Scientist: How does the starting design sit on its target, a bacterial toluene monooxygenase protein? Here are the sequences.

Target: MMSEEVAGVYDRVGPVLQAGTVTNAIIAAIKDLNKDVMVVDRGAYVRVLVPQCCVVTRSAIEKHLGRPFRFPGELETVMSAFKGSLQLNQEDAAWRFAVRTRKSG

Starting design, a 92-residue minibinder: GEYERFRDVKGYTVEISVIRSRKSLTIQIEVFDEDDILVEDVTIIIRKDRSEYDFDFEPEDESGVDIFTVNIVDDDGNKNVIRFFVVFREKQ

Modelled complex:
């Protein structure tokens, strides 16, 4: 039986970040650029989750950090894990959920 | 590849822990349900020495089958794969 109701439950994506000042700026930037952002604080690290697609840009992070931000290097330094498929370049990052089925054979 | 089977479970939680690694590791965890839909796609980045990370997974459905593939790649390019699945249901 095929069901669309599963998509809303498992489709949240985004980074897991070490707690700290850089992470606070990244979270603020993610909240600026995305809707329905869920933040789960685990003390030493924070899980950030957005339905379907989570995006963040260097400029949005710099706005909150108040200094130049080396992108993607500083993001990679604080990101201990992530959910979804990550696409990185020099200006932005995106974590995407893709509906996939397992291939037979 | 190797895998394990867990059957007739009343709900479940999977925790995967890495306790101290001398190498950098990339761990990719994919979970498919019984309809072959990807329901979890997590990549964990373990830095060398004293890095730890706990992965937690809990199904949203009350019953079904979840199929786990855990790919582990170290910084020398060595690869390991762990596969298992859980058949679960809610008992009254």
């Amino acid at each position: 039986m095929m069901s669309e109701e599963v998509a809303g439950v498992y489709d949240r994506v985004g980074p897991v970040l070490q707690a700290g000042t850089v992470t606070n700026a990244i979270i603020a930037a993610i909240k600026d650029l995305n809707k329905d952002v869920m933040v789960v604080d685990r003390g030493a690290y924070v899980r950030v989750l957005v339905p379907q697609c989570c995006v963040v840009t260097r400029s949005a992070i710099e706005k909150h950090l108040g200094r130049p931000f080396r992108f993607p290097g500083e993001l990679e330094t604080v990101m201990s894990a992530f959910k979804g498929s990550l696409q990185l370049n020099q200006e932005d990052a995106a974590w995407r959920f893709a509906v996939r089925t397992r291939k037979s054979g | 590849g190797e895998y394990e089977r867990f059957r007739d479970v009343k709900g479940y939680t999977v925790e995967i822990s890495v306790i101290r690694s001398r190498k950098s590791l990339t761990i990719q965890i994919e979970v498919f349900d019984e309809d072959d839909i990807l329901v979890e796609d997590v990549t964990i980045i373990i830095r060398k020495d004293r890095s730890e990370y706990d992965f937690d997974f809990e199904p949203e459905d009350e019953s079904g089958v979840d199929i786990f593939t855990v790919n582990i790649v170290d910084d020398d390019g060595n690869k390991n794969v762990i596969r298992f699945f859980v058949v679960f249901r809610e008992k009254q």

Colleague: Every structure and binding outcome here is computed rather than measured. The binder's fourth strand runs alongside the target, with Asp41, Thr43 and Ile45 making backbone hydrogen bonds to target Gly84, Phe82 and Ser80. Binder Glu30, Phe32, Asp36 and Leu38 meet the target loop holding Arg100 to Arg102, while the fifth strand reaches target Tyr10 and Arg47.

Scientist: What happens to affinity when Leu38→Asp is introduced into the binder?

Colleague: Predicted affinity falls. Leu38, in a loop, rests against target Arg100 and shares a backbone hydrogen bond with it. Aspartate might seem a natural partner for arginine, but the variant has no reliable placement on the target. Losing leucine's nonpolar surface may cost more than the charge offers.

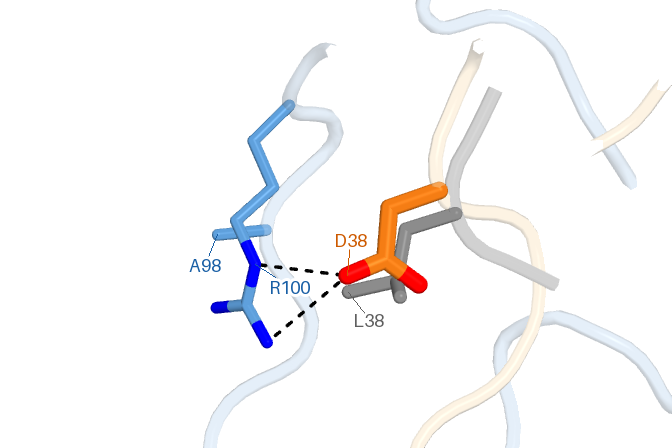
Leu38→Asp beside target Ala98 and Arg100, with the old side chain gray, the new one orange and target residues blue. Only one of the repeated predictions is pictured each time, with dashes for its possible hydrogen bonds; the text counts only contacts that most of the models share.

Scientist: What's the binding outcome of Pro59→Ser?

Colleague: No meaningful shift is predicted. Pro59, on the fifth strand, only grazes target Tyr10, and serine finds no lasting partner. There seems to be little contact to lose, and the baseline stays.

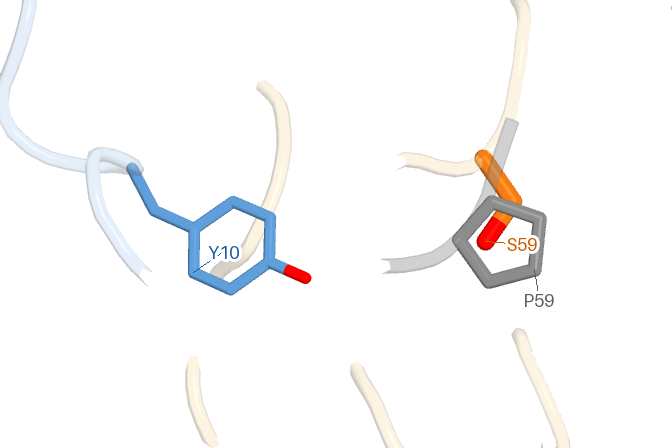
Pro59→Ser near target Tyr10.

Scientist: Does the Pro59→Val variant bind more tightly than the baseline?

Colleague: Yes, it is predicted to, and it becomes the baseline. Valine has no consistent target contact either, but the binder shifts. Its Glu15 gains a salt bridge with target Arg102, while its Val42 leaves target Lys83. Since serine brings no gain, simply removing proline seems insufficient. Valine's preference for strands may help indirectly.

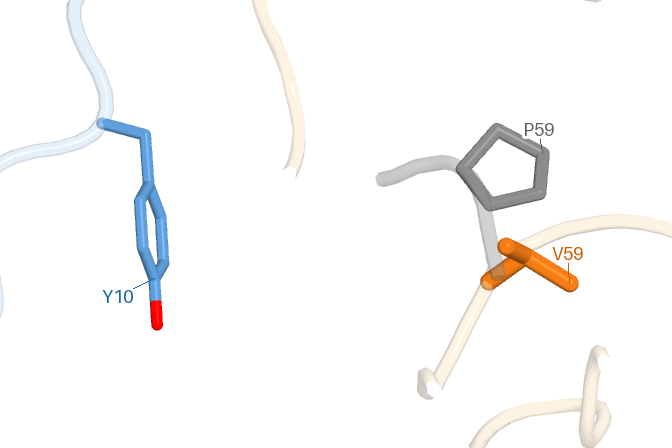
Pro59→Val near target Tyr10.

Scientist: Does the Phe32→Gln variant outperform this baseline?

Colleague: No, it underperforms in the prediction. Phe32, on the third strand, lies against target Arg102, and with glutamine the complex has no dependable arrangement. An aromatic face suits arginine's flat, charged group, and a flexible amide is probably a poor substitute.

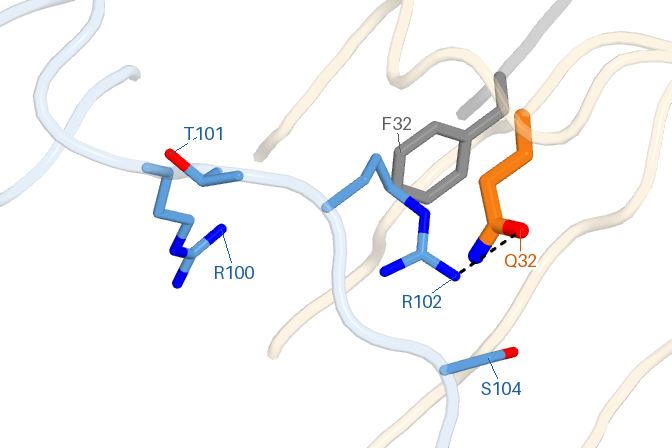
Phe32→Gln with target Arg100, Thr101, Arg102 and Ser104.

Scientist: How does Glu30→Tyr + Glu40→Tyr alter the way the binder recognises the target?

Colleague: Predicted recognition is essentially unchanged, so neither is kept. On the third strand, Glu30's salt bridge to target Arg100 gives way to a tyrosine that touches and hydrogen-bonds to the same arginine. On the fourth, position 40 trades salt bridges with target Arg47 and Lys83 for contact with target Tyr10. The binder also shifts, and the gains may roughly offset the losses.

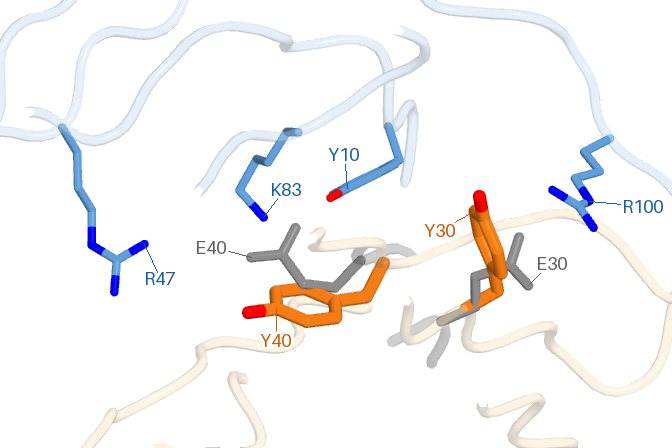
Glu30→Tyr + Glu40→Tyr with target Tyr10, Arg47, Lys83 and Arg100.

Scientist: Does Leu38→His + Glu58→Pro render the binder less effective?

Colleague: Yes, less effective, as modelled. Leu38 leans on target Arg100, and Glu58, on the fifth strand, brushes target Arg42. The variant cannot be placed with confidence. Histidine is more polar than leucine, and proline can disrupt a strand, so either could be responsible.

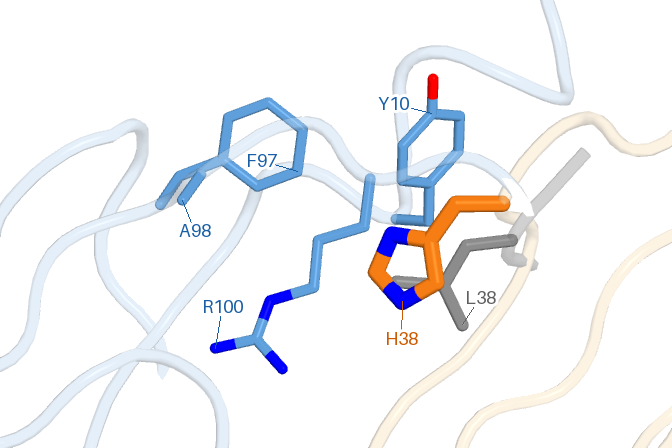
Leu38→His with target Tyr10, Phe97, Ala98 and Arg100.

Scientist: What happens to affinity with Asp56→Trp?

Colleague: It falls in the prediction. Asp56, on the fifth strand, forms a salt bridge with target Arg42 and a hydrogen bond with target Tyr45. With tryptophan, no convincing complex emerges. A bulky, uncharged ring probably fits badly where a small acid serves those polar partners.

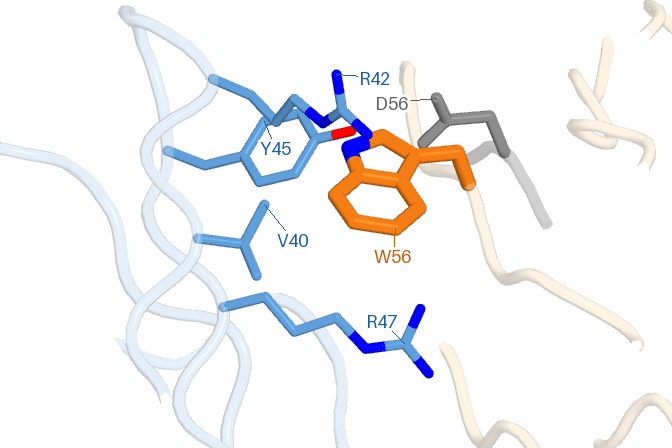
Asp56→Trp with target Val40, Arg42, Tyr45 and Arg47.

Scientist: What's the binding outcome of Leu38→Phe?

Colleague: A predicted improvement, and it is carried forward. Leucine touches target Arg100, whereas phenylalanine also reaches target Phe97 and Val99. Elsewhere, binder Tyr3, Glu15 and Ser17 pick up contacts with target Lys103. A larger nonpolar side chain appears to cover this patch better, which fits the poorer showing of the aspartate and histidine variants.

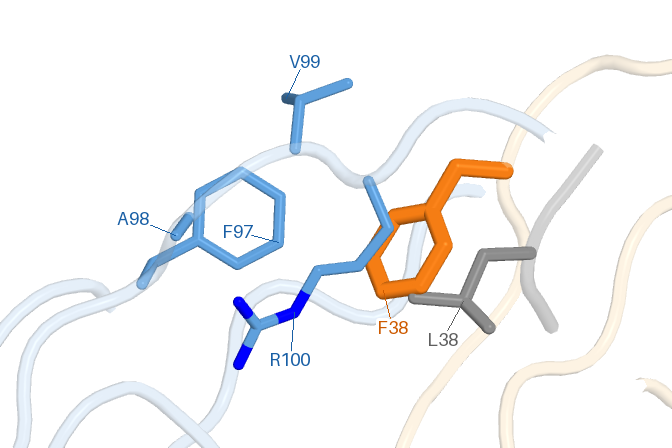
Leu38→Phe with target Phe97, Ala98, Val99 and Arg100.

Scientist: Does the Tyr3→Asn variant bind more tightly than the baseline?

Colleague: No, predicted binding is weaker. Tyr3, on the first strand, lies against target Lys103, while the shorter asparagine holds no contact. Binder Glu15 also stops resting against target Arg102. New contacts elsewhere, such as binder Phe55 with target Ala81, apparently don't compensate.

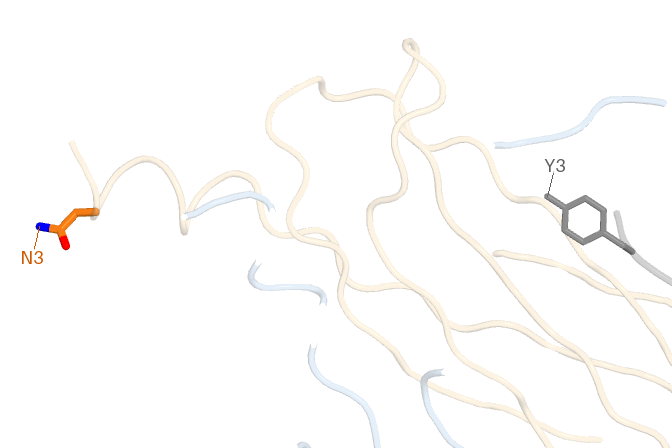
Tyr3→Asn with the old binder laid onto the new pose and no target residue close enough to draw.

Scientist: Does Phe38→Tyr + Glu58→Gln outperform the baseline?

Colleague: No, it is expected to underperform. Tyrosine keeps target Phe97 and Arg100 but loses Val99. In this baseline Glu58 has a salt bridge with target Arg42, and neutral glutamine makes no lasting contact in its place. The added hydroxyl, the missing charge or both could matter.

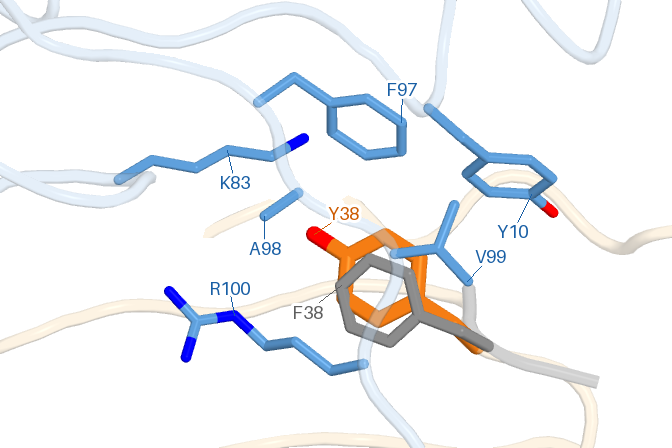
Phe38→Tyr with target Tyr10, Lys83, Phe97, Ala98, Val99 and Arg100.

Scientist: How does Glu30→Leu + Glu58→Lys alter recognition?

Colleague: Modelled recognition worsens. Leucine still touches target Arg100 but cannot keep Glu30's salt bridges to it and to target Lys103. Lysine at 58 loses the bridge to target Arg42 and brings a like charge to that area. Removing acids that face basic residues is a plausible cause, though the trial can't divide the blame.

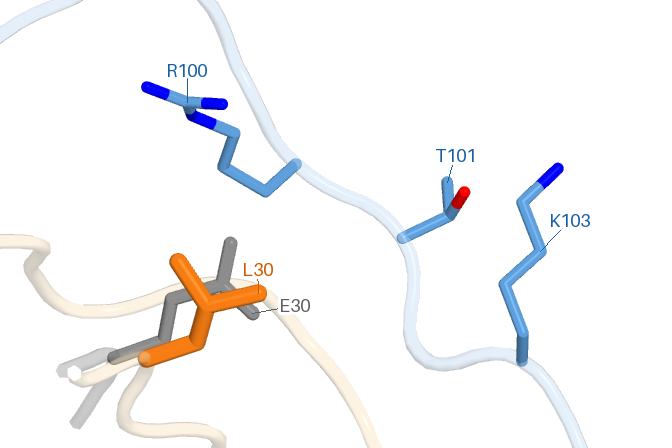
Glu30→Leu with target Arg100, Thr101 and Lys103.

Scientist: Does Glu40→Gln + Asp61→Lys render the binder less effective?

Colleague: No, it is predicted to be more effective, and both changes join the baseline. Gln40 stays against target Tyr10 and replaces the salt bridge to target Lys83 with a hydrogen bond. Position 61, in a loop, has no regular target contact before or after. A few contacts disappear, including binder Tyr3 with target Lys103, so the contacts don't explain the gain, and neither change can take sole credit.

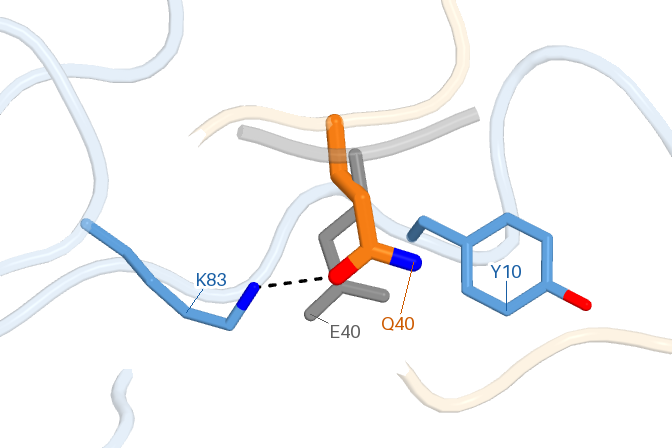
Glu40→Gln with target Tyr10 and Lys83.

Scientist: What happens to affinity with Phe32→Tyr + Val39→Gly?

Colleague: Predicted affinity falls sharply. Phe32 now spans target Arg100, Thr101 and Arg102, while Val39, on the fourth strand, only skims target Tyr10. The variant has no trustworthy placement. The hydroxyl might be hard to accommodate, or glycine might loosen the strand that pairs with the target.

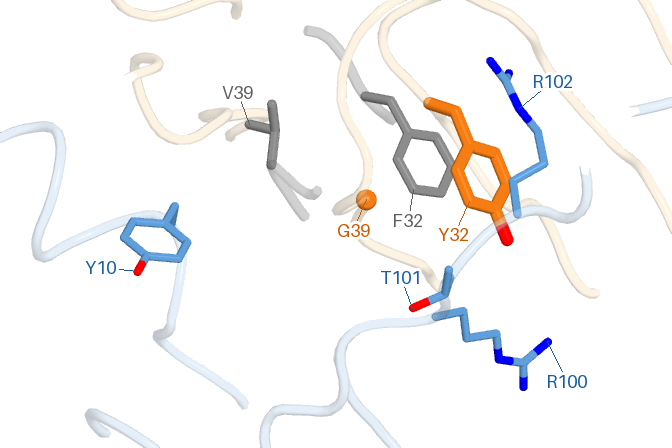
Phe32→Tyr + Val39→Gly with target Tyr10, Arg100, Thr101 and Arg102.

Scientist: What's the binding outcome of Glu30→Met?

Colleague: A predicted reduction. Methionine preserves the contact with target Arg100 but loses the salt bridge. With only this position changed, it suggests that nonpolar contact alone is not enough. That also fits the tyrosine variant, which keeps a hydrogen bond and holds level, although it carries a second change.

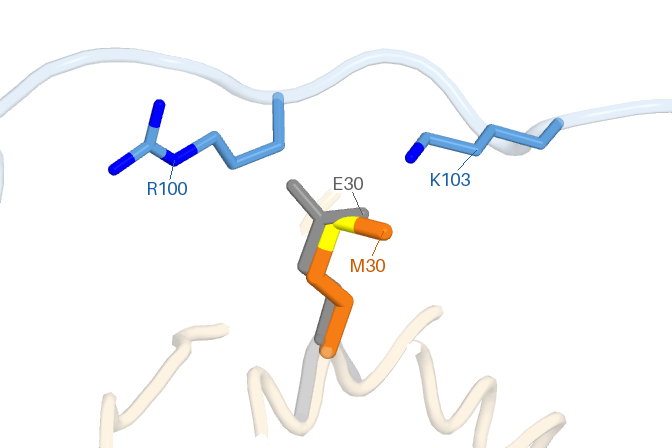
Glu30→Met with target Arg100 and Lys103.

Scientist: Does the Glu58→Asp variant bind more tightly than the baseline?

Colleague: No, it is computed to bind more weakly. In the current baseline, Glu58 lies against target Tyr10 and hydrogen-bonds to it through its own backbone. Aspartate only grazes target Arg42 and Arg47, the binder shifts, and its Thr13 loses target Arg102. The charge is the same, so glutamate's longer reach or better fit in a strand may matter.

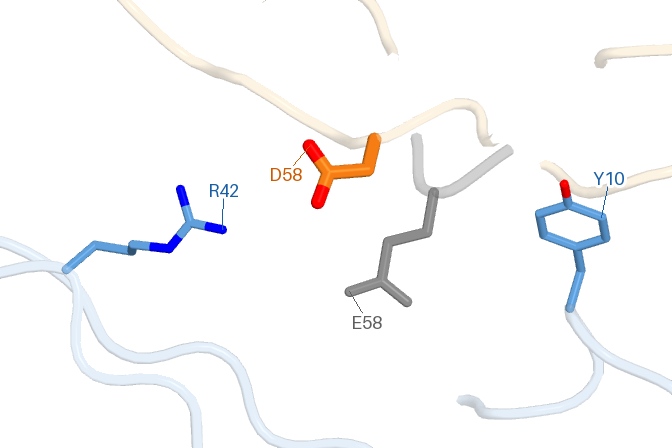
Glu58→Asp with target Tyr10 and Arg42.

Scientist: Does Phe32→Lys + Arg47→Phe outperform the baseline?

Colleague: No, it underperforms by a wide margin in the prediction, and where it would sit is uncertain. Lysine puts a positive charge where Phe32 meets target Arg100 and Arg102. The binder's own Arg47, in a loop, hydrogen-bonds to the backbone of target Met79, which a phenylalanine side chain cannot do. Both changes could hurt.

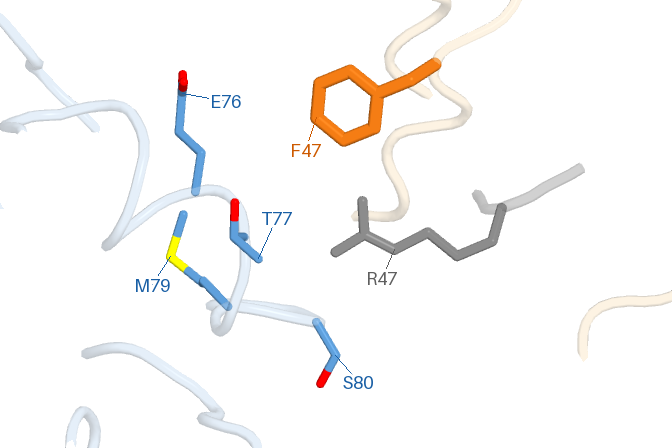
Arg47→Phe with the variant laid onto the earlier design's pose, near target Glu76, Thr77, Met79 and Ser80.

Scientist: How does Phe55→Tyr + Ile67→Glu alter recognition?

Colleague: Predicted recognition improves greatly, and both are kept. Phe55, on the fifth strand, has no persistent target contact, but tyrosine hydrogen-bonds to target Arg47 and rests against both it and target Lys83. Position 67, on the sixth strand, holds no contact either way. Binder Glu58 regains its bridge to target Arg42, and binder Arg5 is no longer close to the like-charged target Arg102. The new hydroxyl is an appealing explanation, but the added acid could also help near so basic a surface, and the two are not separated.

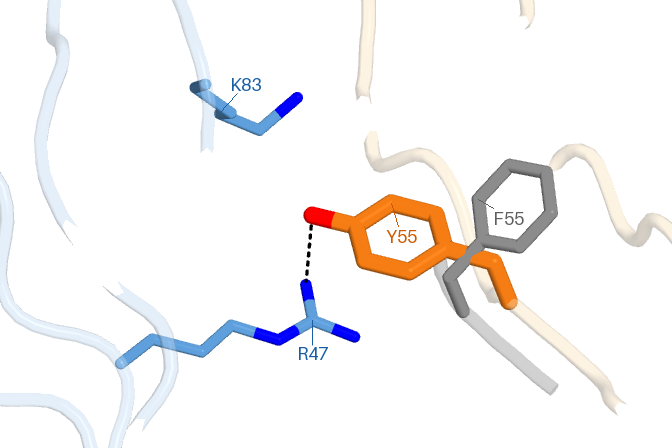
Phe55→Tyr with target Arg47 and Lys83.

Scientist: Which design comes out best overall?

Colleague: That one, carrying Leu38→Phe + Glu40→Gln + Phe55→Tyr + Pro59→Val + Asp61→Lys + Ile67→Glu. It is predicted to bind far better than the start, with a confidently modelled interface.

Final design: GEYERFRDVKGYTVEISVIRSRKSLTIQIEVFDEDDIFVQDVTIIIRKDRSEYDYDFEVEKESGVDEFTVNIVDDDGNKNVIRFFVVFREKQ

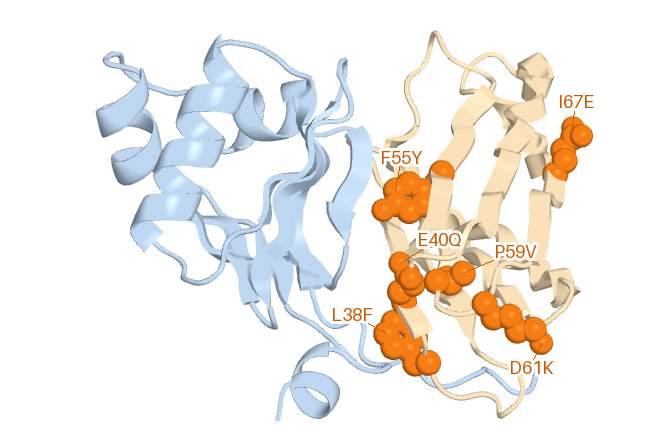
The whole final complex, with the target pale blue, the binder pale orange and side chains that differ from the start as orange spheres.

Scientist: So what does this target want from a binder?

Colleague: The predictions favor a strand that pairs with target Ser80 and Phe82, here through binder Ile45 and Thr43, flanked by aromatic and acidic side chains. Around target Phe97 to Lys103, they favor phenylalanine at binder positions 32 and 38 and glutamate at 30, with Glu15, Asp36 and Asp41 supplying further salt bridges. Near target Arg42 and Arg47, they favor aspartate at 56 and glutamate at 58. Valine at 59 seems to help indirectly. Tyr55 and Gln40 offer hydrogen bonds to target Arg47 and Lys83, though each is supported only together with its companion change.

They disfavor replacing either phenylalanine with a polar or charged residue, leaving only nonpolar contact at 30, putting a bulky ring at 56, shortening Glu58 or swapping Tyr3 for asparagine. Opposite charge alone is no guarantee, as aspartate at 38 suggests, because the target's arginines also appear to want a nonpolar surface to lie against.